# Substitutions at the interface of an antibody Fv and an ArsR family regulator

## The starting design and its site

The starting design is an antibody Fv modelled against an ArsR family transcriptional regulator, where it sits across a helical surface and a neighbouring hairpin. All structures and outcomes described here are computed predictions, and none is a laboratory measurement.

Target sequence: MNFKELTRNDMRLAMLRSIQDDGYALNESVLQSVLKLYGHNVSRDQVRTQIRWLEEQGLVSVEDVSGILVAKLTGRGVDVANGSAVVDGVKRPRPRG

Starting design: VH: QVQLVQSGAEVKKPGASVKVSCKAFGYTFTLYYIHWVRQAPGQGLEWVGWIDPNNGDTRYAQKFQGRVTMTRDTSISTAYMELSRLRSDDTAVYYCARLDLINGIFGFDYWGQGTMVTVSS VL: DIQMTQSPSSVSASVGDRVTIACQASQSIKNSLNWYQQRPGKAPQLLIYKATNLHSGVPSRFSGSGSGTDFTLTINSLQPEDFATYYCQQTKGSSTTFGGGTKLEIK

This is the structural model for those sequences.
């Protein structure tokens, strides 16, 4: 696994955890800001691409509101964020505690 | 206590530009998109576009592409809409409105009081 | 753009009446529809979001129904303050659009 793949997988986990921590739903703009705090400087289009990828994996459900994506965590998304499930392409979380 | 306060009425000649301000109070300005909607006298509501105050990104209705510019100043929690090359059919009340994507509403939960822009020769 | 057709354009009714206002989208918007009330000289106010949910502080005499393309706002037992113009709004598309409005007038 190369550096780009590791970074992408880490970013995807950060997205899932951020959605979980903030009431199980976040829009693309807030996700972009949170990812910046985690050291991921990504464009709006890159965030939208990752939201759609997470949707394809069944980890989030997505609403498009006037061209703005809102990602909501699914039950499977919670399991992956907590480390109770594993999905290829998402970094495994460190144990909390 | 959420409030959007807009700048005062403007009278302009055709070909001029106008810049309307919308100052936000009582919430974290960067977390909510600001939409602009206009209403010509006796007419319905027409969407102009939105700005994401977090990063300054915008989207404009096709009708306004090339004539509208939306900006913001996060230090004073203020959004702006500038409409250029004004013509008489731009006479309208211009509203700013907050889109609430945080509380699951997905609607314009707070509106400014409106700014009348009159374009006349 | 998704077109929103609102009917009727105006309706006359008396205090205590039940009024129904319709809104039709040119394509399915699922539940991505809001209703606004605008009193003369005032900014619009959100009444209903996601087709059926009452916004905070909205009286229970207001209700929304429908999904897909056909939506209805119902006002039970009209009050004097309900005489206003009502607008539907779709938020499904990349651009949001409003219906043409329904003016509710006292009979």

HC and LC mark the binder's heavy and light chains, each numbered sequentially rather than by an antibody convention.

On the helical side, HC Y33 lies against target S29 and I68 and hydrogen bonds to target R44, which also forms salt bridges with HC D52 and D57. HC D52, N54 and N55 make hydrogen bonds across target S29, Q32 and S33. At the hairpin, HC L99, L101 and F106 of CDR-H3 gather around target V65, while HC W50 and LC T91 hydrogen bond to the backbone of target S66.

Each step is made from the working design, the best variant so far, and is compared with it.

## The hairpin turn and the residues around it

Step 1 introduces LC S94N, and predicted affinity stays about the same. The serine, in CDR-L3, only grazes target S66 and G67, and the asparagine does likewise while also brushing target D64. Neither polar side chain appears to contribute much from this peripheral position, and the substitution is not kept.

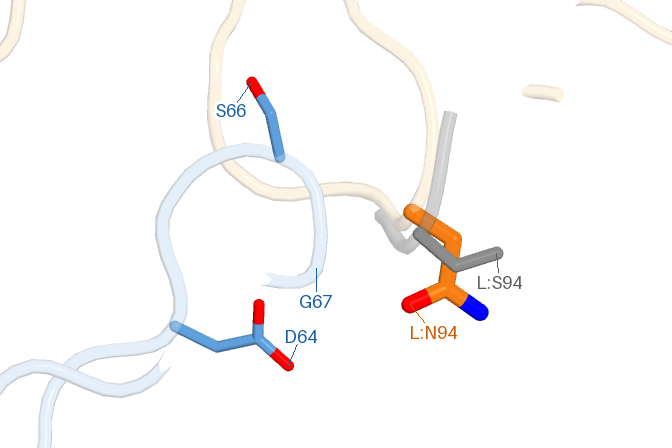
LC S94N beside target D64, S66 and G67, with the old side chain in gray, the new one in orange and target residues in blue. Only one of the repeated predictions is pictured each time, with dashes for its possible hydrogen bonds; the discussion ignores those that don't recur across predictions.

With HC Y33E in step 2, predicted affinity falls steeply. The CDR-H1 tyrosine rests on target S29 and I68 and hydrogen bonds to R44, whereas the glutamate variant cannot be placed reliably on the target. Although glutamate could in principle pair with an arginine, it lacks the ring's packing surface and adds charge near the already acidic HC D52 and D57, which may explain the loss. The tyrosine stays.

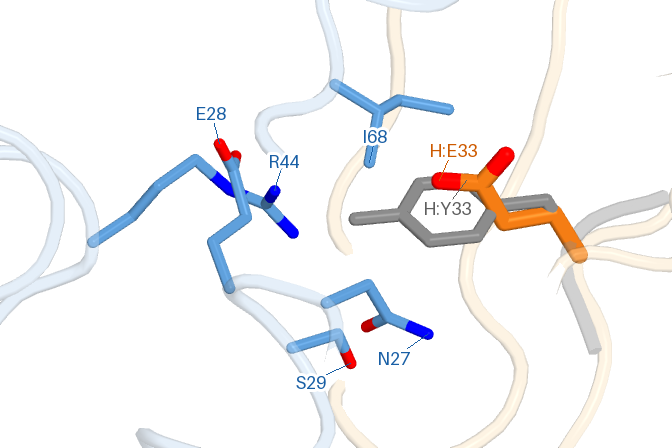
HC Y33E superimposed on the earlier design's pose, with target N27, E28, S29, R44 and I68.

Step 3 makes LC T91R, and computed binding goes down. The arginine preserves this CDR-L3 position's backbone hydrogen bond to target S66, and adds a salt bridge to target E63 and packing against V65. These apparently favorable contacts do not explain the result, though fitting a long, charged side chain here may carry a cost. Threonine is retained.

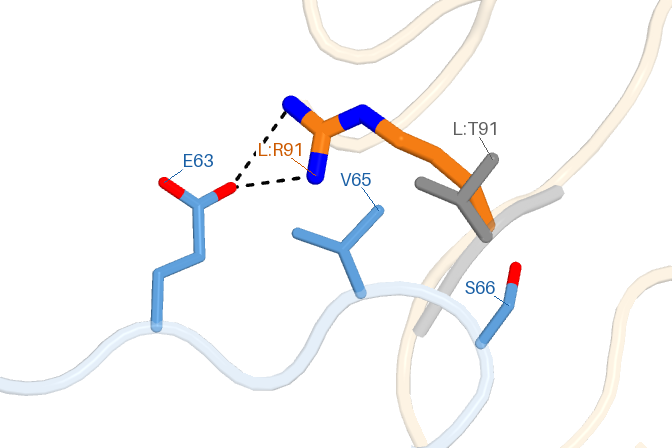
LC T91R with target E63, V65 and S66.

HC L101G, in step 4, brings a large fall in predicted affinity. The leucine reaches from CDR-H3 to target N27, V65, I68 and V70, and with glycine no dependable bound arrangement emerges. Removing the side chain probably uncovers this largely hydrophobic patch and may also loosen the loop. The working design is unchanged.

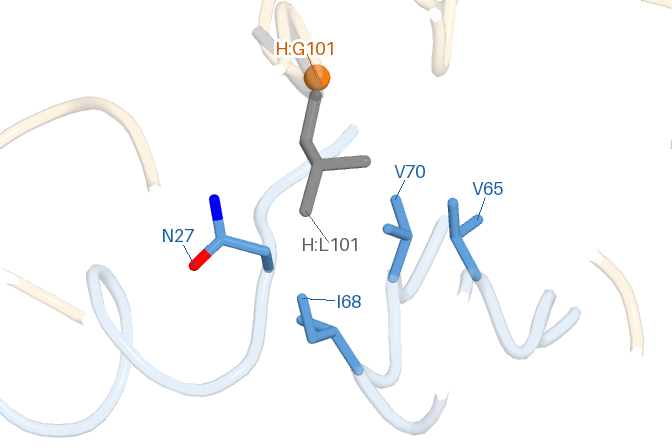
HC L101G overlaid on the earlier design's pose, among target N27, V65, I68 and V70.

In step 5, LC T96S leaves computed binding essentially level. Both threonine and serine make only glancing contact with target S66, so the methyl group lost from CDR-L3 seems to matter little. The substitution is not carried forward.

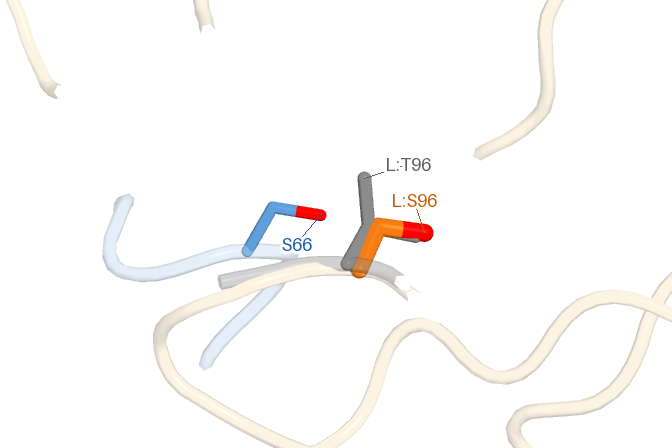
LC T96S next to target S66.

Step 6 combines HC L99I with LC N31L, and computed binding goes down sharply. Beforehand, HC L99 sits against target V65, and LC N31 in CDR-L1 just reaches target E63. The variant's placement is too uncertain to assign contacts. Isoleucine branches closer to the backbone and may fit poorly, or leucine may be unsuited to a polar edge, but the effects cannot be separated. Both are discarded.

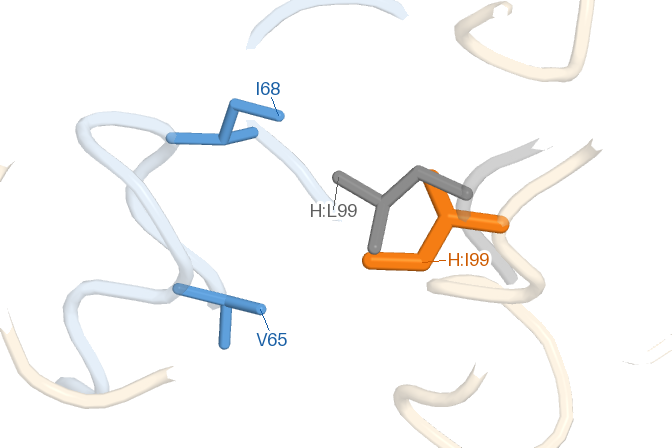
HC L99I with target V65 and I68.

## The helical face and the hairpin strands

When step 7 pairs HC Y33Q with LC G93Q, predicted affinity falls. HC Q33 still meets target I68 but loses the tyrosine's packing on S29 and its hydrogen bond to R44, against which HC W50 now rests. LC position 93 only skims target S66 and G67, before and after. The lost contacts point to the heavy-chain substitution as the likelier cause, although it is not tested alone. Neither is kept.

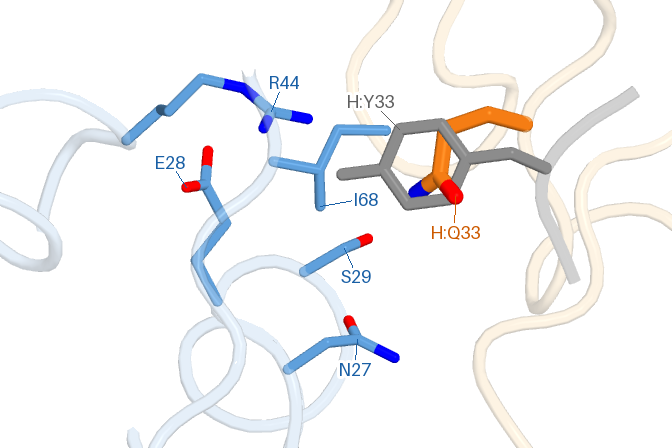
HC Y33Q with target N27, E28, S29, R44 and I68.

Step 8 introduces HC F106Y, and predicted affinity rises. Both rings lie against target E63, V65 and V70, so the contacts offer no direct explanation. A hydroxyl may suit this border between hydrophobic and charged surface while preserving the aromatic packing. HC Y106 enters the working design.

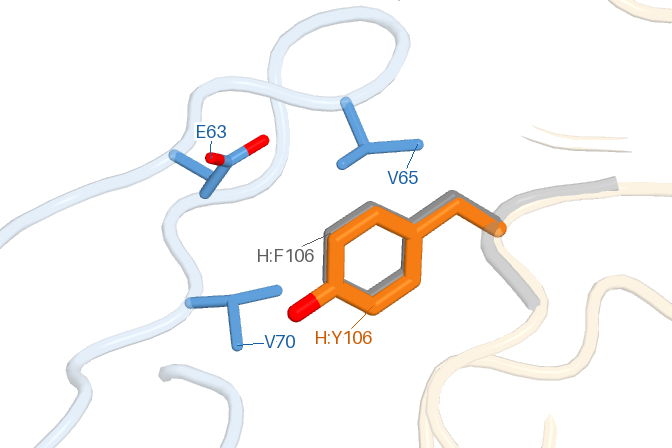
HC F106Y against target E63, V65 and V70.

HC Y33R and LC T91L come together in step 9, and computed binding drops far below that of the working design. No reliable complex is obtained to replace the one in which HC Y33 engages target S29, R44 and I68 and LC T91 bonds to the target S66 backbone. An arginine near target R44 could be repelled, and leucine could crowd the hairpin turn. Either or both may be responsible, and the pair is set aside.

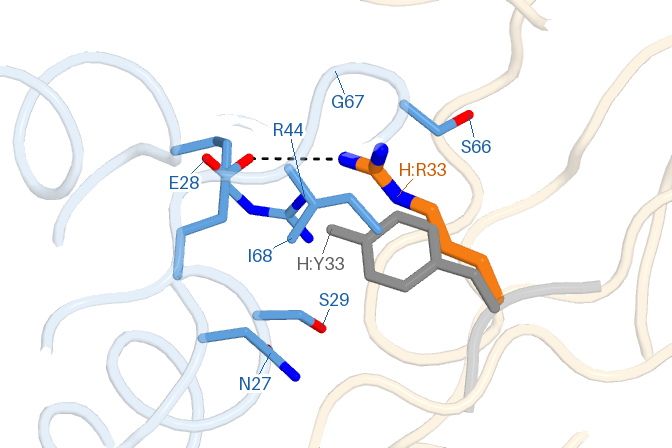
HC Y33R with nearby target residues, including S29, R44, S66 and I68.

Step 10 makes HC N54D and LC G93V, and predicted affinity falls by a wide margin. In the working design, HC N54 of CDR-H2 hydrogen bonds to target S33, and the LC G93 backbone bonds to that of target G67. The variant has no well-defined position on the target. Aspartate gives up the amide's hydrogen-bond donor and adds charge to an acidic loop, while β-branched valine could strain CDR-L3. The step does not distinguish these possibilities, and neither substitution is retained.

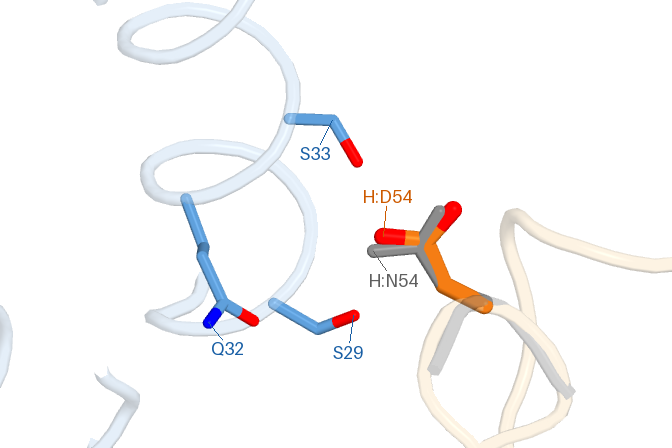
HC N54D placed on the earlier design's pose, beside target S29, Q32 and S33.

## CDR-H3 and the rim of the interface

With HC G104Q and LC K92H in step 11, computed binding goes up. HC G104 has no consistent contact with the target, whereas the glutamine rests against target A25. LC position 92 brushes target D64 as either lysine or histidine. Next door, LC G93 gains backbone hydrogen bonds to target D64 and S66, while elsewhere HC R59 comes near the like-charged target R48. The added packing and backbone pairing plausibly outweigh that repulsion, though neither substitution can be credited alone. Both join the working design.

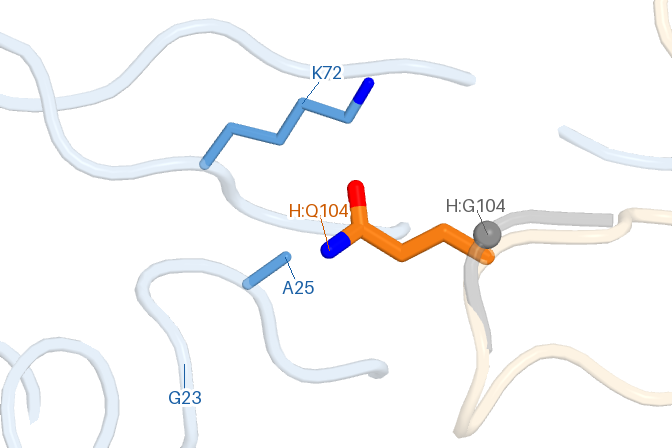
HC G104Q with target G23, A25 and K72.

In step 12, HC L99F lowers predicted affinity. The phenylalanine extends the leucine's contact with target V65 to S66 and I68, but HC L101 loses its packing on target V70 and HC Q104 its packing on target A25. The larger ring seems to make room for itself at the expense of the rest of CDR-H3. Leucine stays.

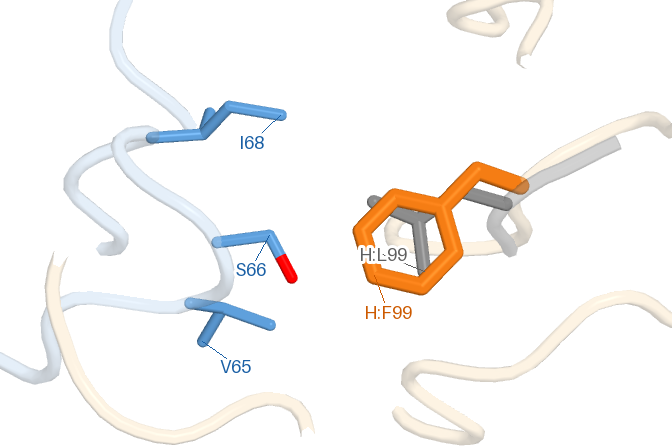
HC L99F with target V65, S66 and I68.

Step 13 combines HC N55D with LC N31D, and predicted affinity rises. HC position 55 trades a hydrogen bond to target Q32 for a salt bridge to target R44, while HC D57 loses its own bridge to that arginine. LC position 31, previously without a stable contact, now puts negative charge near target E63. That looks unfavorable, yet LC K50 gains a salt bridge to the same glutamate, and HC Y106 exchanges packing on target V70 for K72. The benefit may come from this rearrangement of charge pairs, with each substitution's share unresolved. Both are carried forward.

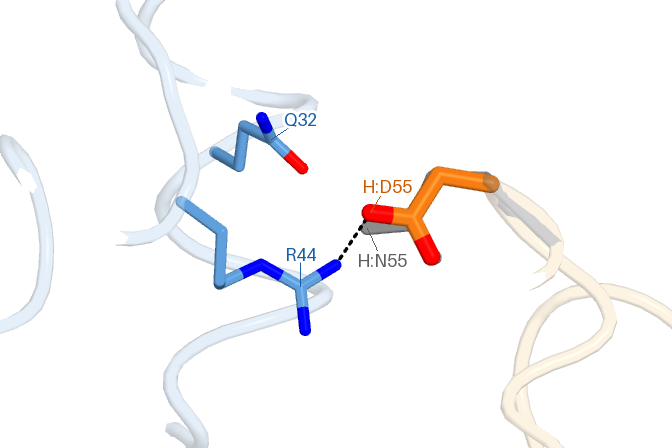
HC N55D with target Q32 and R44.

LC G93L, in step 14, makes no appreciable difference to computed binding. The backbone hydrogen bonds to target D64, S66 and G67 persist, the leucine adds packing on D64, and HC L99 regains contact with target V65. Since the extra packing brings no clear gain, this CDR-L3 position appears to act mainly through its backbone. Glycine is retained.

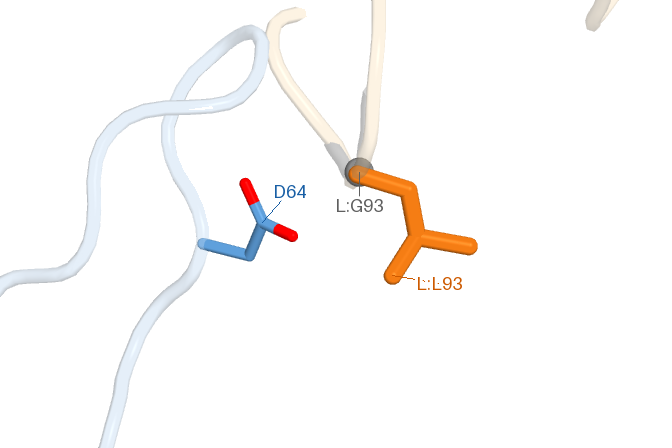
LC G93L beside target D64.

Step 15 pairs HC Q104N with LC T52S, and predicted affinity holds roughly steady. By this stage HC Q104 only grazes target G23 and A25, and the shorter asparagine still brushes A25. LC position 52, in CDR-L2, has no lasting target contact in either form. Conservative changes at such lightly engaged sites seem to matter little, and neither is adopted.

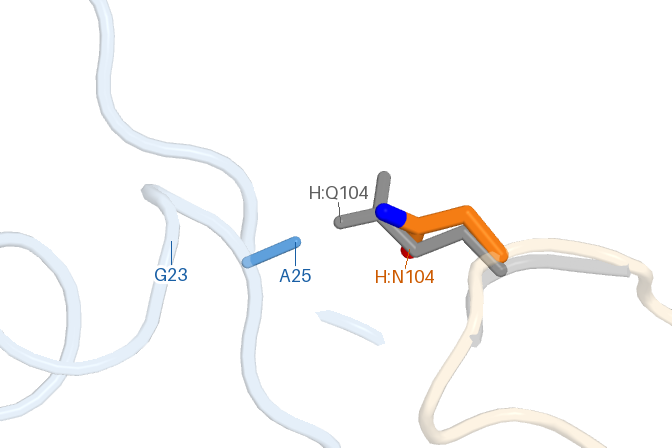
HC Q104N with target G23 and A25.

## The interface as a whole

The best design overall is the one from step 13, which carries HC N55D, G104Q and F106Y with LC N31D and K92H. Its predicted affinity is far above that of the start, and its interface is modelled with confidence.

Final design: VH: QVQLVQSGAEVKKPGASVKVSCKAFGYTFTLYYIHWVRQAPGQGLEWVGWIDPNDGDTRYAQKFQGRVTMTRDTSISTAYMELSRLRSDDTAVYYCARLDLINQIYGFDYWGQGTMVTVSS VL: DIQMTQSPSSVSASVGDRVTIACQASQSIKDSLNWYQQRPGKAPQLLIYKATNLHSGVPSRFSGSGSGTDFTLTINSLQPEDFATYYCQQTHGSSTTFGGGTKLEIK

In this complex, HC Y106 lies against target E63 and K72 and hydrogen bonds to the lysine, suggesting a role for its hydroxyl. LC S32 and K50 both engage target E63. Like charges remain close between HC R59 and target R48, LC D31 and target E63, and LC K50 and target K72.

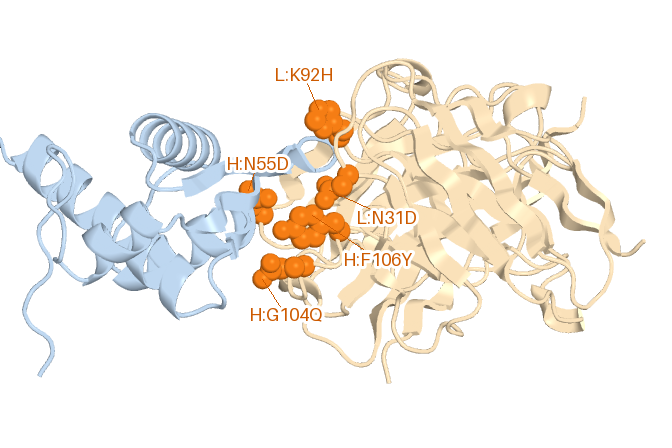
The whole final complex, with the target in pale blue, the binder in pale orange and side chains that differ from the start as orange spheres.

For this target, the predictions favor a binder that covers the hairpin's hydrophobic face and supplies polar partners around it. That means leucine at HC 101 over target V65, I68 and V70, tyrosine at HC 33 spanning target S29, R44 and I68, and tyrosine at HC 106 beside target E63 and K72. In the favored design, aspartates at HC 52 and 55 pair with target R44, asparagine at HC 54 bonds to target S29 and S33, and lysine at LC 50 meets target E63. HC W50 and the backbone of LC 91 and 93 hold the hairpin turn.

The predictions disfavor replacing the HC 33 ring with a charged or flexible polar side chain, removing the HC 101 side chain, and adding bulk at HC 99 or LC 91, even when that bulk makes new contacts. HC L99I with LC N31L, and HC N54D with LC G93V, are disfavored as pairs, while conservative changes at LC 94 and 96 leave computed binding much as it is.